# An antibody Fv against a VbhA antitoxin domain

The target was an antitoxin VbhA domain-containing protein from Xanthomonadaceae.

Target sequence: MKQGSTHSPLPLDEQEAQLRHAHVESWIADQHAAGFGVDQHMANALDAYLEGAVALPELLTELRRPYLQ

Starting heavy and light variable domains, each numbered sequentially: VH: QVQLVQSGAEVKKPGASVKVSCKASGYTETNSSDNWVRQATGQGLEWMGGMPLYNGKTGYAQKFQGRVTMTTNTAISTAYMELSSLRSEDTAVYYCVRMRRRVSQNGFTYWLDPWGQGTLVTVSS VL: QSVLTQPPSASGTPGQRVTISCSGSSSNIGSHSVSWYQQLPGTAPKLLIYSNNERPSGVPDRFSGSKSGTSASLAIGGLQSEDEADYYCAAKDDSDDTSVVFGGGTRLTVL

Folding the sequences together gives this model.
Amino acid sequence: MKQGSTHSPLPLDEQEAQLRHAHVESWIADQHAAGFGVDQHMANALDAYLEGAVALPELLTELRRPYLQ
Amino acid sequence: QVQLVQSGAEVKKPGASVKVSCKASGYTETNSSDNWVRQATGQGLEWMGGMPLYNGKTGYAQKFQGRVTMTTNTAISTAYMELSSLRSEDTAVYYCVRMRRRVSQNGFTYWLDPWGQGTLVTVSS
Amino acid sequence: QSVLTQPPSASGTPGQRVTISCSGSSSNIGSHSVSWYQQLPGTAPKLLIYSNNERPSGVPDRFSGSKSGTSASLAIGGLQSEDEADYYCAAKDDSDDTSVVFGGGTRLTVL
Repeated sequence: MKQGSTHSPLPLDEQEAQLRHAHVESWIADQHAAGFGVDQHMANALDAYLEGAVALPELLTELRRPYLQ
Repeated sequence: QVQLVQSGAEVKKPGASVKVSCKASGYTETNSSDNWVRQATGQGLEWMGGMPLYNGKTGYAQKFQGRVTMTTNTAISTAYMELSSLRSEDTAVYYCVRMRRRVSQNGFTYWLDPWGQGTLVTVSS
Repeated sequence: QSVLTQPPSASGTPGQRVTISCSGSSSNIGSHSVSWYQQLPGTAPKLLIYSNNERPSGVPDRFSGSKSGTSASLAIGGLQSEDEADYYCAAKDDSDDTSVVFGGGTRLTVL
């Protein structure tokens, strides 16, 4: 099995960091183009993802959390 | 916390080049960039350029385009700013500084923290 | 001339409140957050306010910031002699993807 577990919390290699930054920038642009906002909960989750503290599945869960109320 | 420590003062003649170093220690966020700001004696702050840590794509202020080069040596956590074809009006304190960013409602919010201690570059005949 | 406009000087007496204005345009303050920096004589600038009105750890709550339209303001309440310094506003500018623009600085004198 490869060592590429999807939720590694430390440290991102350069290619993974670039990918995460591109994803977040695109996601924010899409939200704004669709007329949606980014609240503080979402912003914190996106920042954690950019720094490698959470993996993509955790990020997606956090981005949906307000809608589960 | 990140600390930025810069190389010592330099004295140069017109037409020469100077290369200032900036060593980072402590934890570094990938969601930040290496930036350079200068300040002539008794004058305000002037942004020179920046380089995001995650992709290394430099952007230079138009005033310095063609004379400034910003590079890094990631193995020793050190950023460099080289300014060529020096003139007397380039006499200034040169600061390295981290531009940090956070996701906000309107995209990203940006600020400059921390600052290096500054490097005096004197250009005189 | 600086892209962001600040008054070149301000003054107050200990205990008073002083405000410092910062005027820009739609391409900078109108579209981006403002940060403020304090520069004590002979030292590097220090972050005072970010995200228009947020204080980093260690900055007293008598420092506050605000933004409206294309203008921003720094307020210093309970003025103290150690507040005598130069103050700069800054913001990103859309005319260049990576550019930062500064105000010309305001020299605050505490009388």

All structures and all changes in binding described here were computed, and none was checked by measurement.

## The heavy loops around target His21 and His32

Our model suggested that the first step, heavy p.Asn106Ser with heavy p.Gly107Arg, hindered recognition of the target. Both CDR-H3 residues had grazed target His32, and heavy Gly107 had also brushed target Ile28. The variant could not be placed reliably on the target. Arginine may have been too large for a site that had held no side chain, although the two mutations were not separated. The starting design was kept.

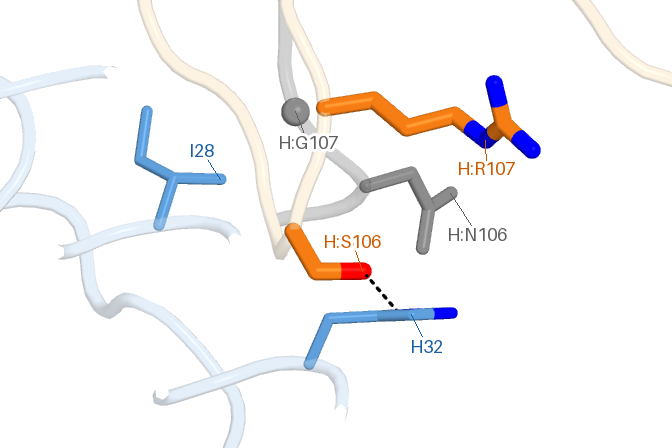
Heavy p.Asn106Ser and p.Gly107Arg near target Ile28 and His32, with old side chains in gray, new ones in orange and target residues in blue. Only one of the repeated predictions is pictured each time, with dashes for its possible hydrogen bonds; a bond that most other predictions lack is treated as absent in the text.

Given heavy p.Asn31Asp, p.Tyr54Phe and p.Arg101Asn, the next variant was expected to fall short of the starting design in binding. Heavy Asn31 had rested against target His21, and heavy Tyr54 against target Ala17, Gln18 and His21. Heavy Arg101 had hydrogen-bonded to His21 and formed a salt bridge with target Glu25. No dependable binding mode emerged, and the mutations were dropped. Removing a positive charge and adding a negative one plausibly suited this acidic surface poorly.

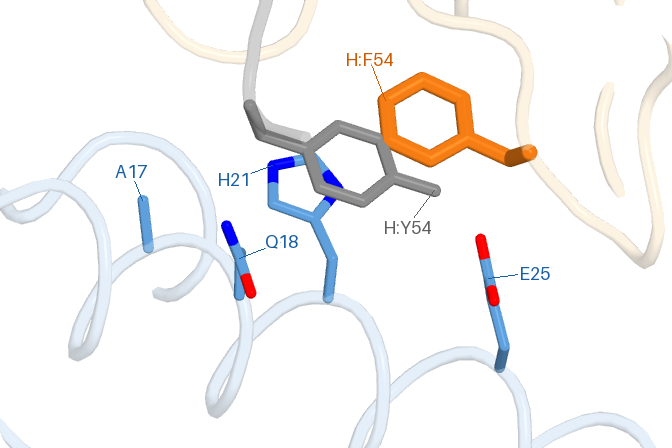
Heavy p.Tyr54Phe with target Ala17, Gln18, His21 and Glu25.

Heavy p.Glu29Asp, in CDR-H1, was predicted to make the antibody bind about as well as before. The glutamate had lain against target Glu51 despite their like charges. The shorter aspartate gave up that packing, yet its charge remained close by. Heavy Thr30 gained contact with target Ala17, while the main chains of heavy Thr30 and Asn31 lost their hydrogen bonds to Glu51. Shortening the acid apparently left the repulsion unresolved, and Glu29 stayed.

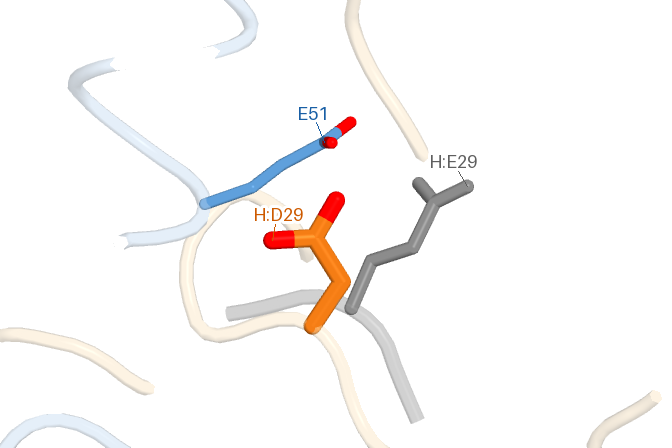
Heavy p.Glu29Asp beside target Glu51.

The modelled grip of the heavy p.Arg101Leu variant on the target loosened. Leucine could supply neither the hydrogen bond to target His21 nor the salt bridge to target Glu25, and the position of the bound antibody became uncertain. This single mutation suggested that a hydrophobic side chain was a poor substitute for the long, charged arginine, which was retained.

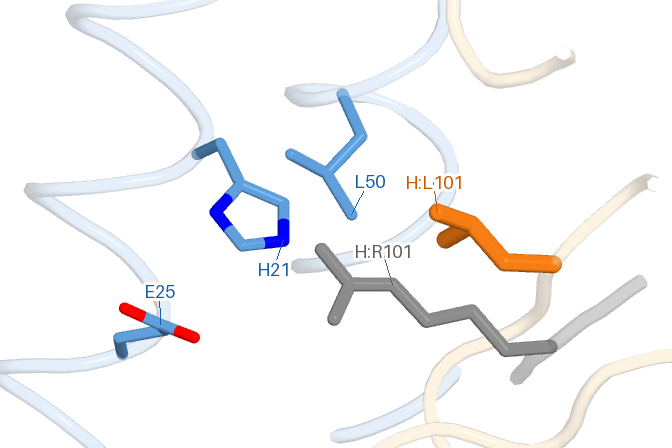
Heavy p.Arg101Leu with target His21, Glu25 and Leu50.

## CDR-H2 and CDR-H3 against the target helices

Our model suggested that heavy p.Asn55Trp enhanced recognition of the target. The CDR-H2 asparagine had touched target Gln18, whereas the tryptophan lay against target His21 and hydrogen-bonded to it through its main chain. A broad indole ring is a good packing partner for histidine, which may explain the gain. Heavy Tyr54 also reached target Glu14, heavy Arg101 met target Leu50, and heavy Phe108 joined the packing on His21. CDR-H1 lost some of its contact with target Glu51, but the variant became the best design so far.

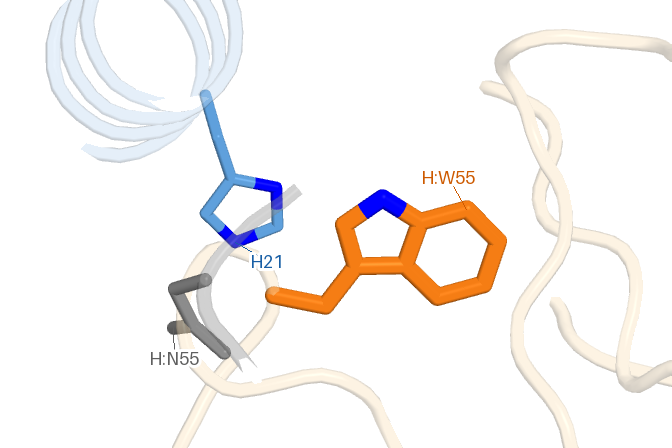
Heavy p.Asn55Trp beside target His21.

Given heavy p.Phe108Trp, the following variant was expected to fall far short of the best design so far in binding. The CDR-H3 phenylalanine had covered target His21, Val24 and Glu25, and with tryptophan the model found no convincing complex. The larger ring may have been hard to accommodate among the neighbors it had in this particular design. Phe108 was kept at this step.

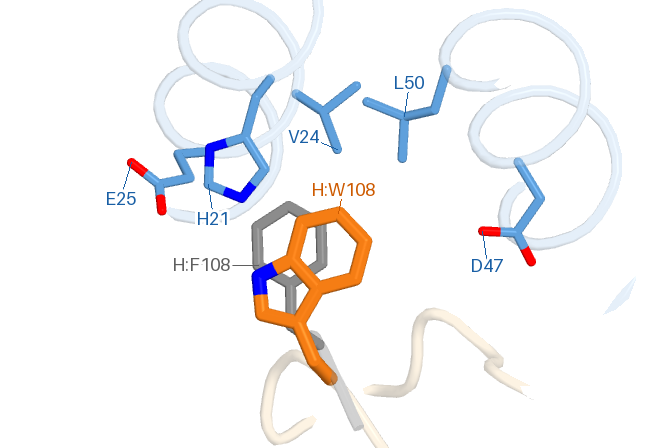
Heavy p.Phe108Trp with target His21, Val24, Glu25, Asp47 and Leu50.

Heavy p.Val103Ser was predicted to make the antibody bind far worse. The CDR-H3 valine had nestled against target Ala43, Leu46 and Asp47, all on one helix, with its main chain hydrogen-bonded to Asp47. The serine variant had no well-defined bound arrangement and was discarded. Serine can in principle make the same main-chain bond, so the likelier loss was the branched, nonpolar surface that valine presented to this largely hydrophobic patch.

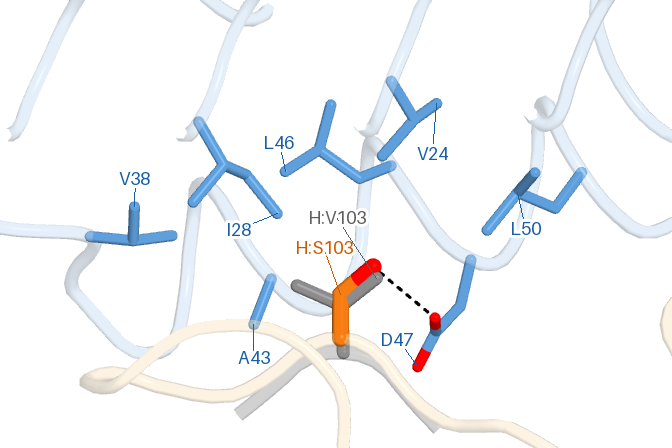
Heavy p.Val103Ser among target Val24, Ile28, Val38, Ala43, Leu46, Asp47 and Leu50.

With heavy p.Tyr54Asn and light p.Ser31Gly, the computed grip on the target tightened. Heavy Tyr54 had packed against target Glu14 and Ala17, and the smaller asparagine kept only Ala17. Light position 31 made no lasting contact before or after. Heavy Asn31 gained packing on target Glu51, while heavy Trp55 lost its main-chain bond to target His21. These contacts did not readily explain the gain, though they suggested that a ring at heavy position 54 was dispensable beside Trp55. Both mutations were carried forward.

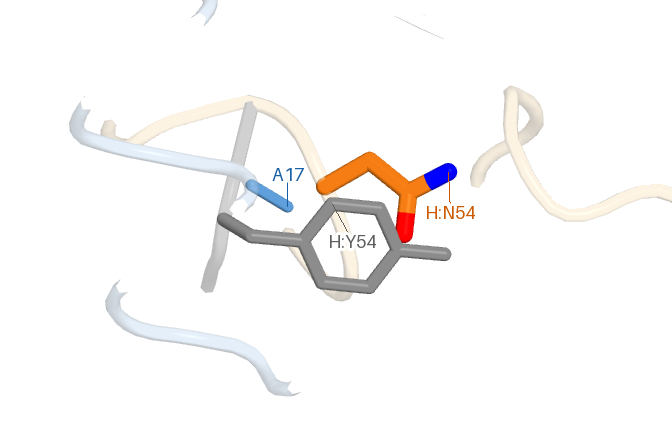
Heavy p.Tyr54Asn beside target Ala17.

Our model suggested that heavy p.Arg101Tyr with heavy p.Asn106Ser hindered recognition of the target. In the best design so far, Arg101 hydrogen-bonded to target His21 and packed on target Leu50. Tyrosine lay against both but made no hydrogen bond, and heavy Ser106 lost the faint contact with target His32. Heavy Gln105 gained a hydrogen bond to target Gln40, and heavy Phe108 reached target Ile28. However, heavy Asn31 no longer packed on target Glu51, nor heavy Val103 on target Asp47. Neither mutation was kept. The result again hinted that packing could not replace arginine's charge and hydrogen bonding, although the serine may have contributed.

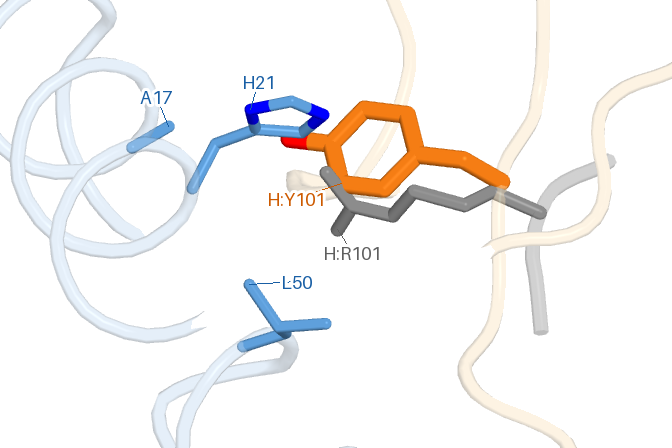
Heavy p.Arg101Tyr with target Ala17, His21 and Leu50.

Given heavy p.Phe108Trp, heavy p.Tyr110Glu and light p.Ser33Asp, the variant was expected to surpass the best design so far in binding. Where Phe108 had covered target His21, Val24 and Glu25, the tryptophan spanned Val24, Glu25, Ile28 and Leu50. It also hydrogen-bonded to Glu25, something the phenylalanine ring cannot do. Heavy Tyr110 had only skimmed His21, and neither new acidic residue touched the target consistently. Heavy Tyr27 regained a hydrogen bond to target Glu51, while heavy Arg101 left Leu50.

All three mutations were carried forward. The same tryptophan had fared very badly alone in an earlier design, so its fit evidently depended on context. Replacing heavy Tyr110 or, earlier, Tyr54 may have made room, but no variant isolated the cause.

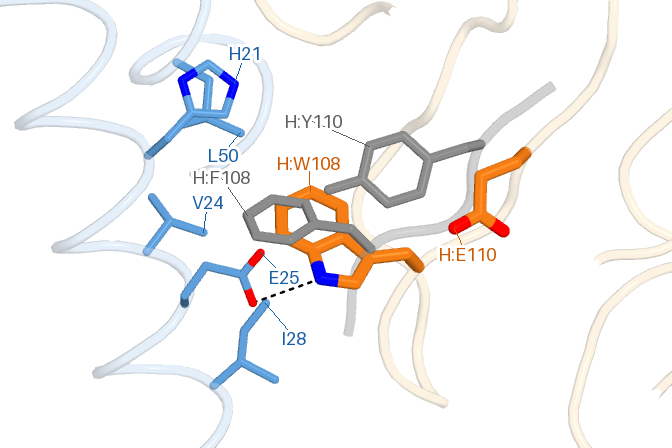
Heavy p.Phe108Trp and p.Tyr110Glu with target His21, Val24, Glu25, Ile28 and Leu50.

## CDR-H1 at target Glu51, with neighboring CDR-H3 positions

The combination of heavy p.Tyr27Gly, p.Glu29Phe and p.Gly107Ser was predicted to make the antibody bind far worse. Tyr27 had hydrogen-bonded to target Glu51 and Glu29 had packed against it, while Gly107 sat at the edge of target Ile28 and His32. The variant yielded no trustworthy complex and was set aside. Any benefit from removing the like charge may have been outweighed by losing the tyrosine or by restricting the flexible glycine site in CDR-H3.

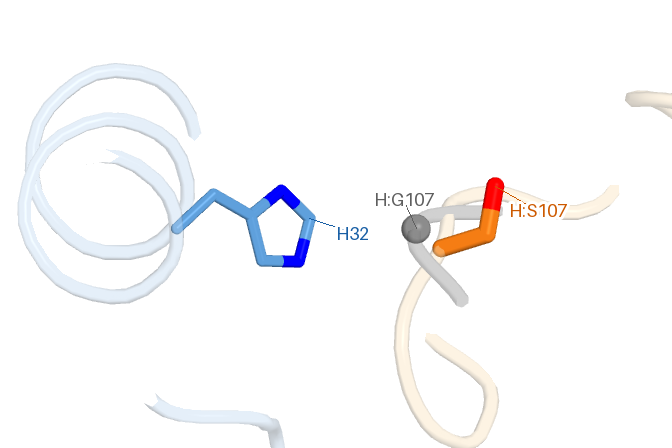
Heavy p.Gly107Ser near target His32.

With heavy p.Tyr27Thr, p.Thr30Asp and p.Arg101Ser, the modelled grip loosened greatly. Tyr27 and Thr30 had both hydrogen-bonded to target Glu51. Thr30 had also bonded to the main chain of target Leu50 and touched target Ala17, and Arg101 had paired with target Glu25. The model could not settle on a binding mode, and none of the mutations was retained. Aspartate probably brought repulsion where threonine had offered a hydroxyl, while serine removed the counter-charge for Glu25. Their separate costs remained unknown.

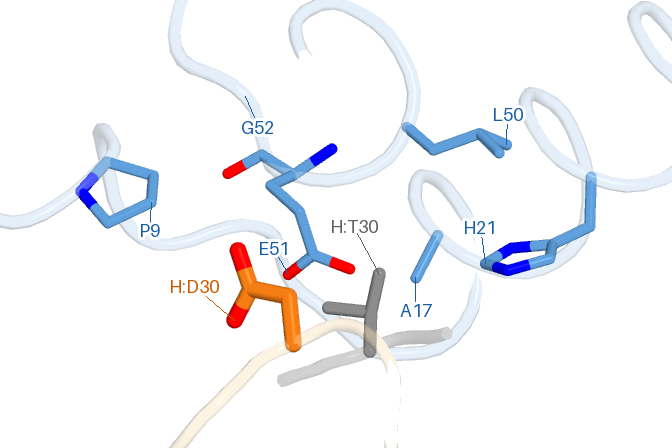
Heavy p.Thr30Asp with target Ala17, His21, Leu50 and Glu51.

Our model suggested that heavy p.Tyr27Asn, p.Asn31Thr and p.Gly107Lys together severely hindered recognition of the target. Asn31 had packed on target His21 and bonded to target Glu51 through its main chain. The new contacts could not be established with confidence. Asparagine at heavy position 27 may have been too short to reach Glu51, and lysine may have crowded target Ile28 and His32. The best design so far was unchanged.

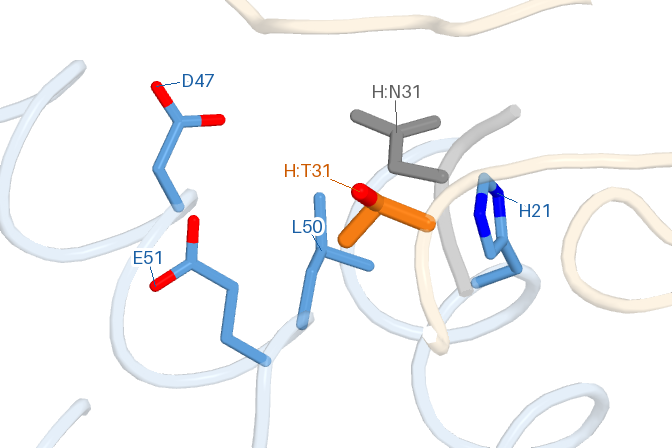
Heavy p.Asn31Thr with target His21, Asp47, Leu50 and Glu51.

## The target loop at Val38 and the surface around His21

Given heavy p.Gln105Tyr and light p.Asp97Ser, the variant was expected to surpass the best design so far in binding. The CDR-H3 glutamine had leaned on Val38 and Asp39 in a target loop. The tyrosine packed against target Gly37, and its main chain hydrogen-bonded to target His32 and to the main chain of Val38. Heavy Val103 also gained contact with Val38. Glycine leaves an open surface for a flat ring, which may have helped seat the two loops together. Light position 97 had no persistent contact, though removing an acid could have helped against a negatively charged target. Both mutations were kept.

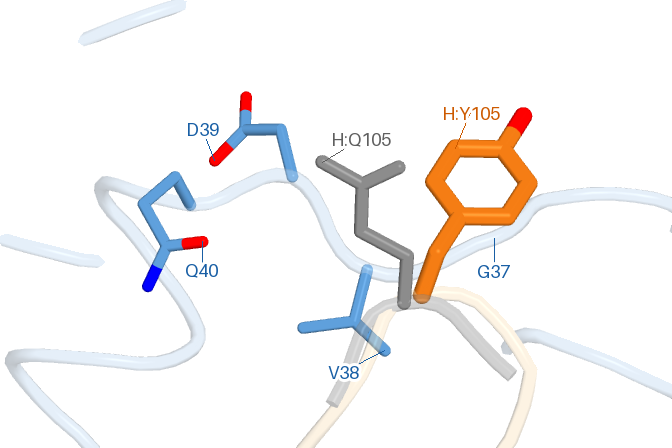
Heavy p.Gln105Tyr with target Gly37, Val38, Asp39 and Gln40.

Heavy p.Asn31Met was predicted to make the antibody bind worse. Methionine preserved the packing on target His21 and the main-chain bond to target Glu51, and it added contact with target Leu50. Heavy Trp108 reached His21, but heavy Thr30 lost its hydrogen bonds to that residue and heavy Asn54 its packing on it. The longer side chain appeared to buy hydrophobic contact at the expense of its neighbors' interactions, and Asn31 was retained.

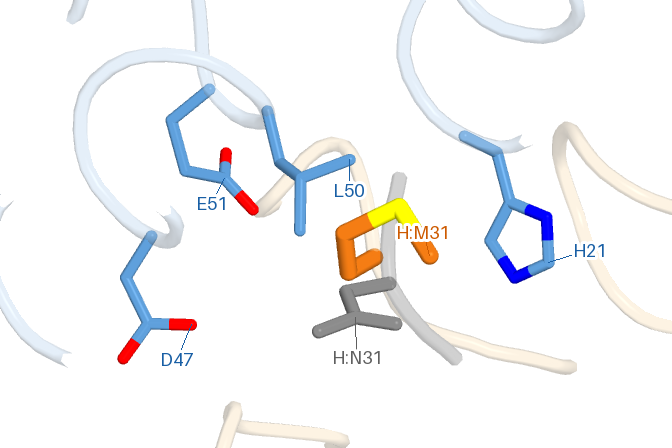
Heavy p.Asn31Met with target His21, Asp47, Leu50 and Glu51.

## The interface as a whole

The best design overall came from the step that introduced heavy p.Gln105Tyr and light p.Asp97Ser. It also carried heavy p.Tyr54Asn, p.Asn55Trp, p.Phe108Trp and p.Tyr110Glu, with light p.Ser31Gly and p.Ser33Asp. It was predicted to bind far better than the starting design, through a confidently modelled interface formed by the heavy loops.

Final sequences: VH: QVQLVQSGAEVKKPGASVKVSCKASGYTETNSSDNWVRQATGQGLEWMGGMPLNWGKTGYAQKFQGRVTMTTNTAISTAYMELSSLRSEDTAVYYCVRMRRRVSYNGWTEWLDPWGQGTLVTVSS VL: QSVLTQPPSASGTPGQRVTISCSGSSSNIGGHDVSWYQQLPGTAPKLLIYSNNERPSGVPDRFSGSKSGTSASLAIGGLQSEDEADYYCAAKDDSDSTSVVFGGGTRLTVL

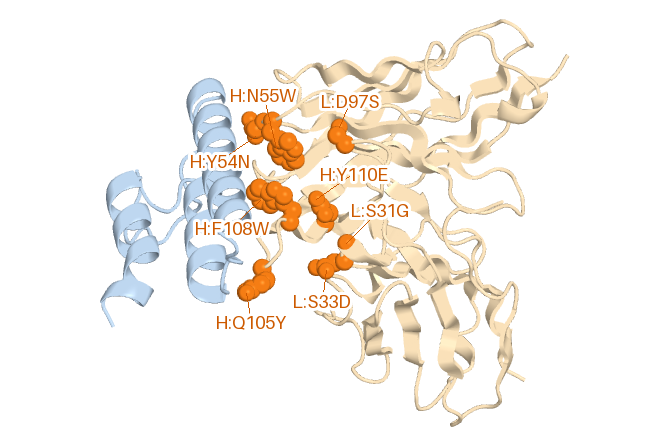
The final complex, with the target in pale blue, the binder in pale orange and side chains that differ from the start as orange spheres.

The predictions favored a binder that surrounded target His21 with tryptophan at heavy position 55 and compact polar residues at heavy 30, 31 and 54. They favored arginine at heavy 101 to link His21 with target Glu25, and the hydroxyls of heavy Tyr27 and Thr30 to engage target Glu51. Nonpolar contact came from heavy Val103, against target Ile28, Val38, Ala43 and Leu46. Tyrosine at heavy 105 suited the target loop at Gly37. Tryptophan at heavy 108 suited target Val24, Glu25, Ile28 and Leu50, but only in the company of other mutations.

The predictions disfavored serine at heavy 103, methionine at heavy 31 and every tested replacement of heavy Arg101. Variants that replaced heavy Tyr27 or Gly107, or put aspartate at heavy 30 or 31, also fared poorly, although those mutations were only ever tried in combination.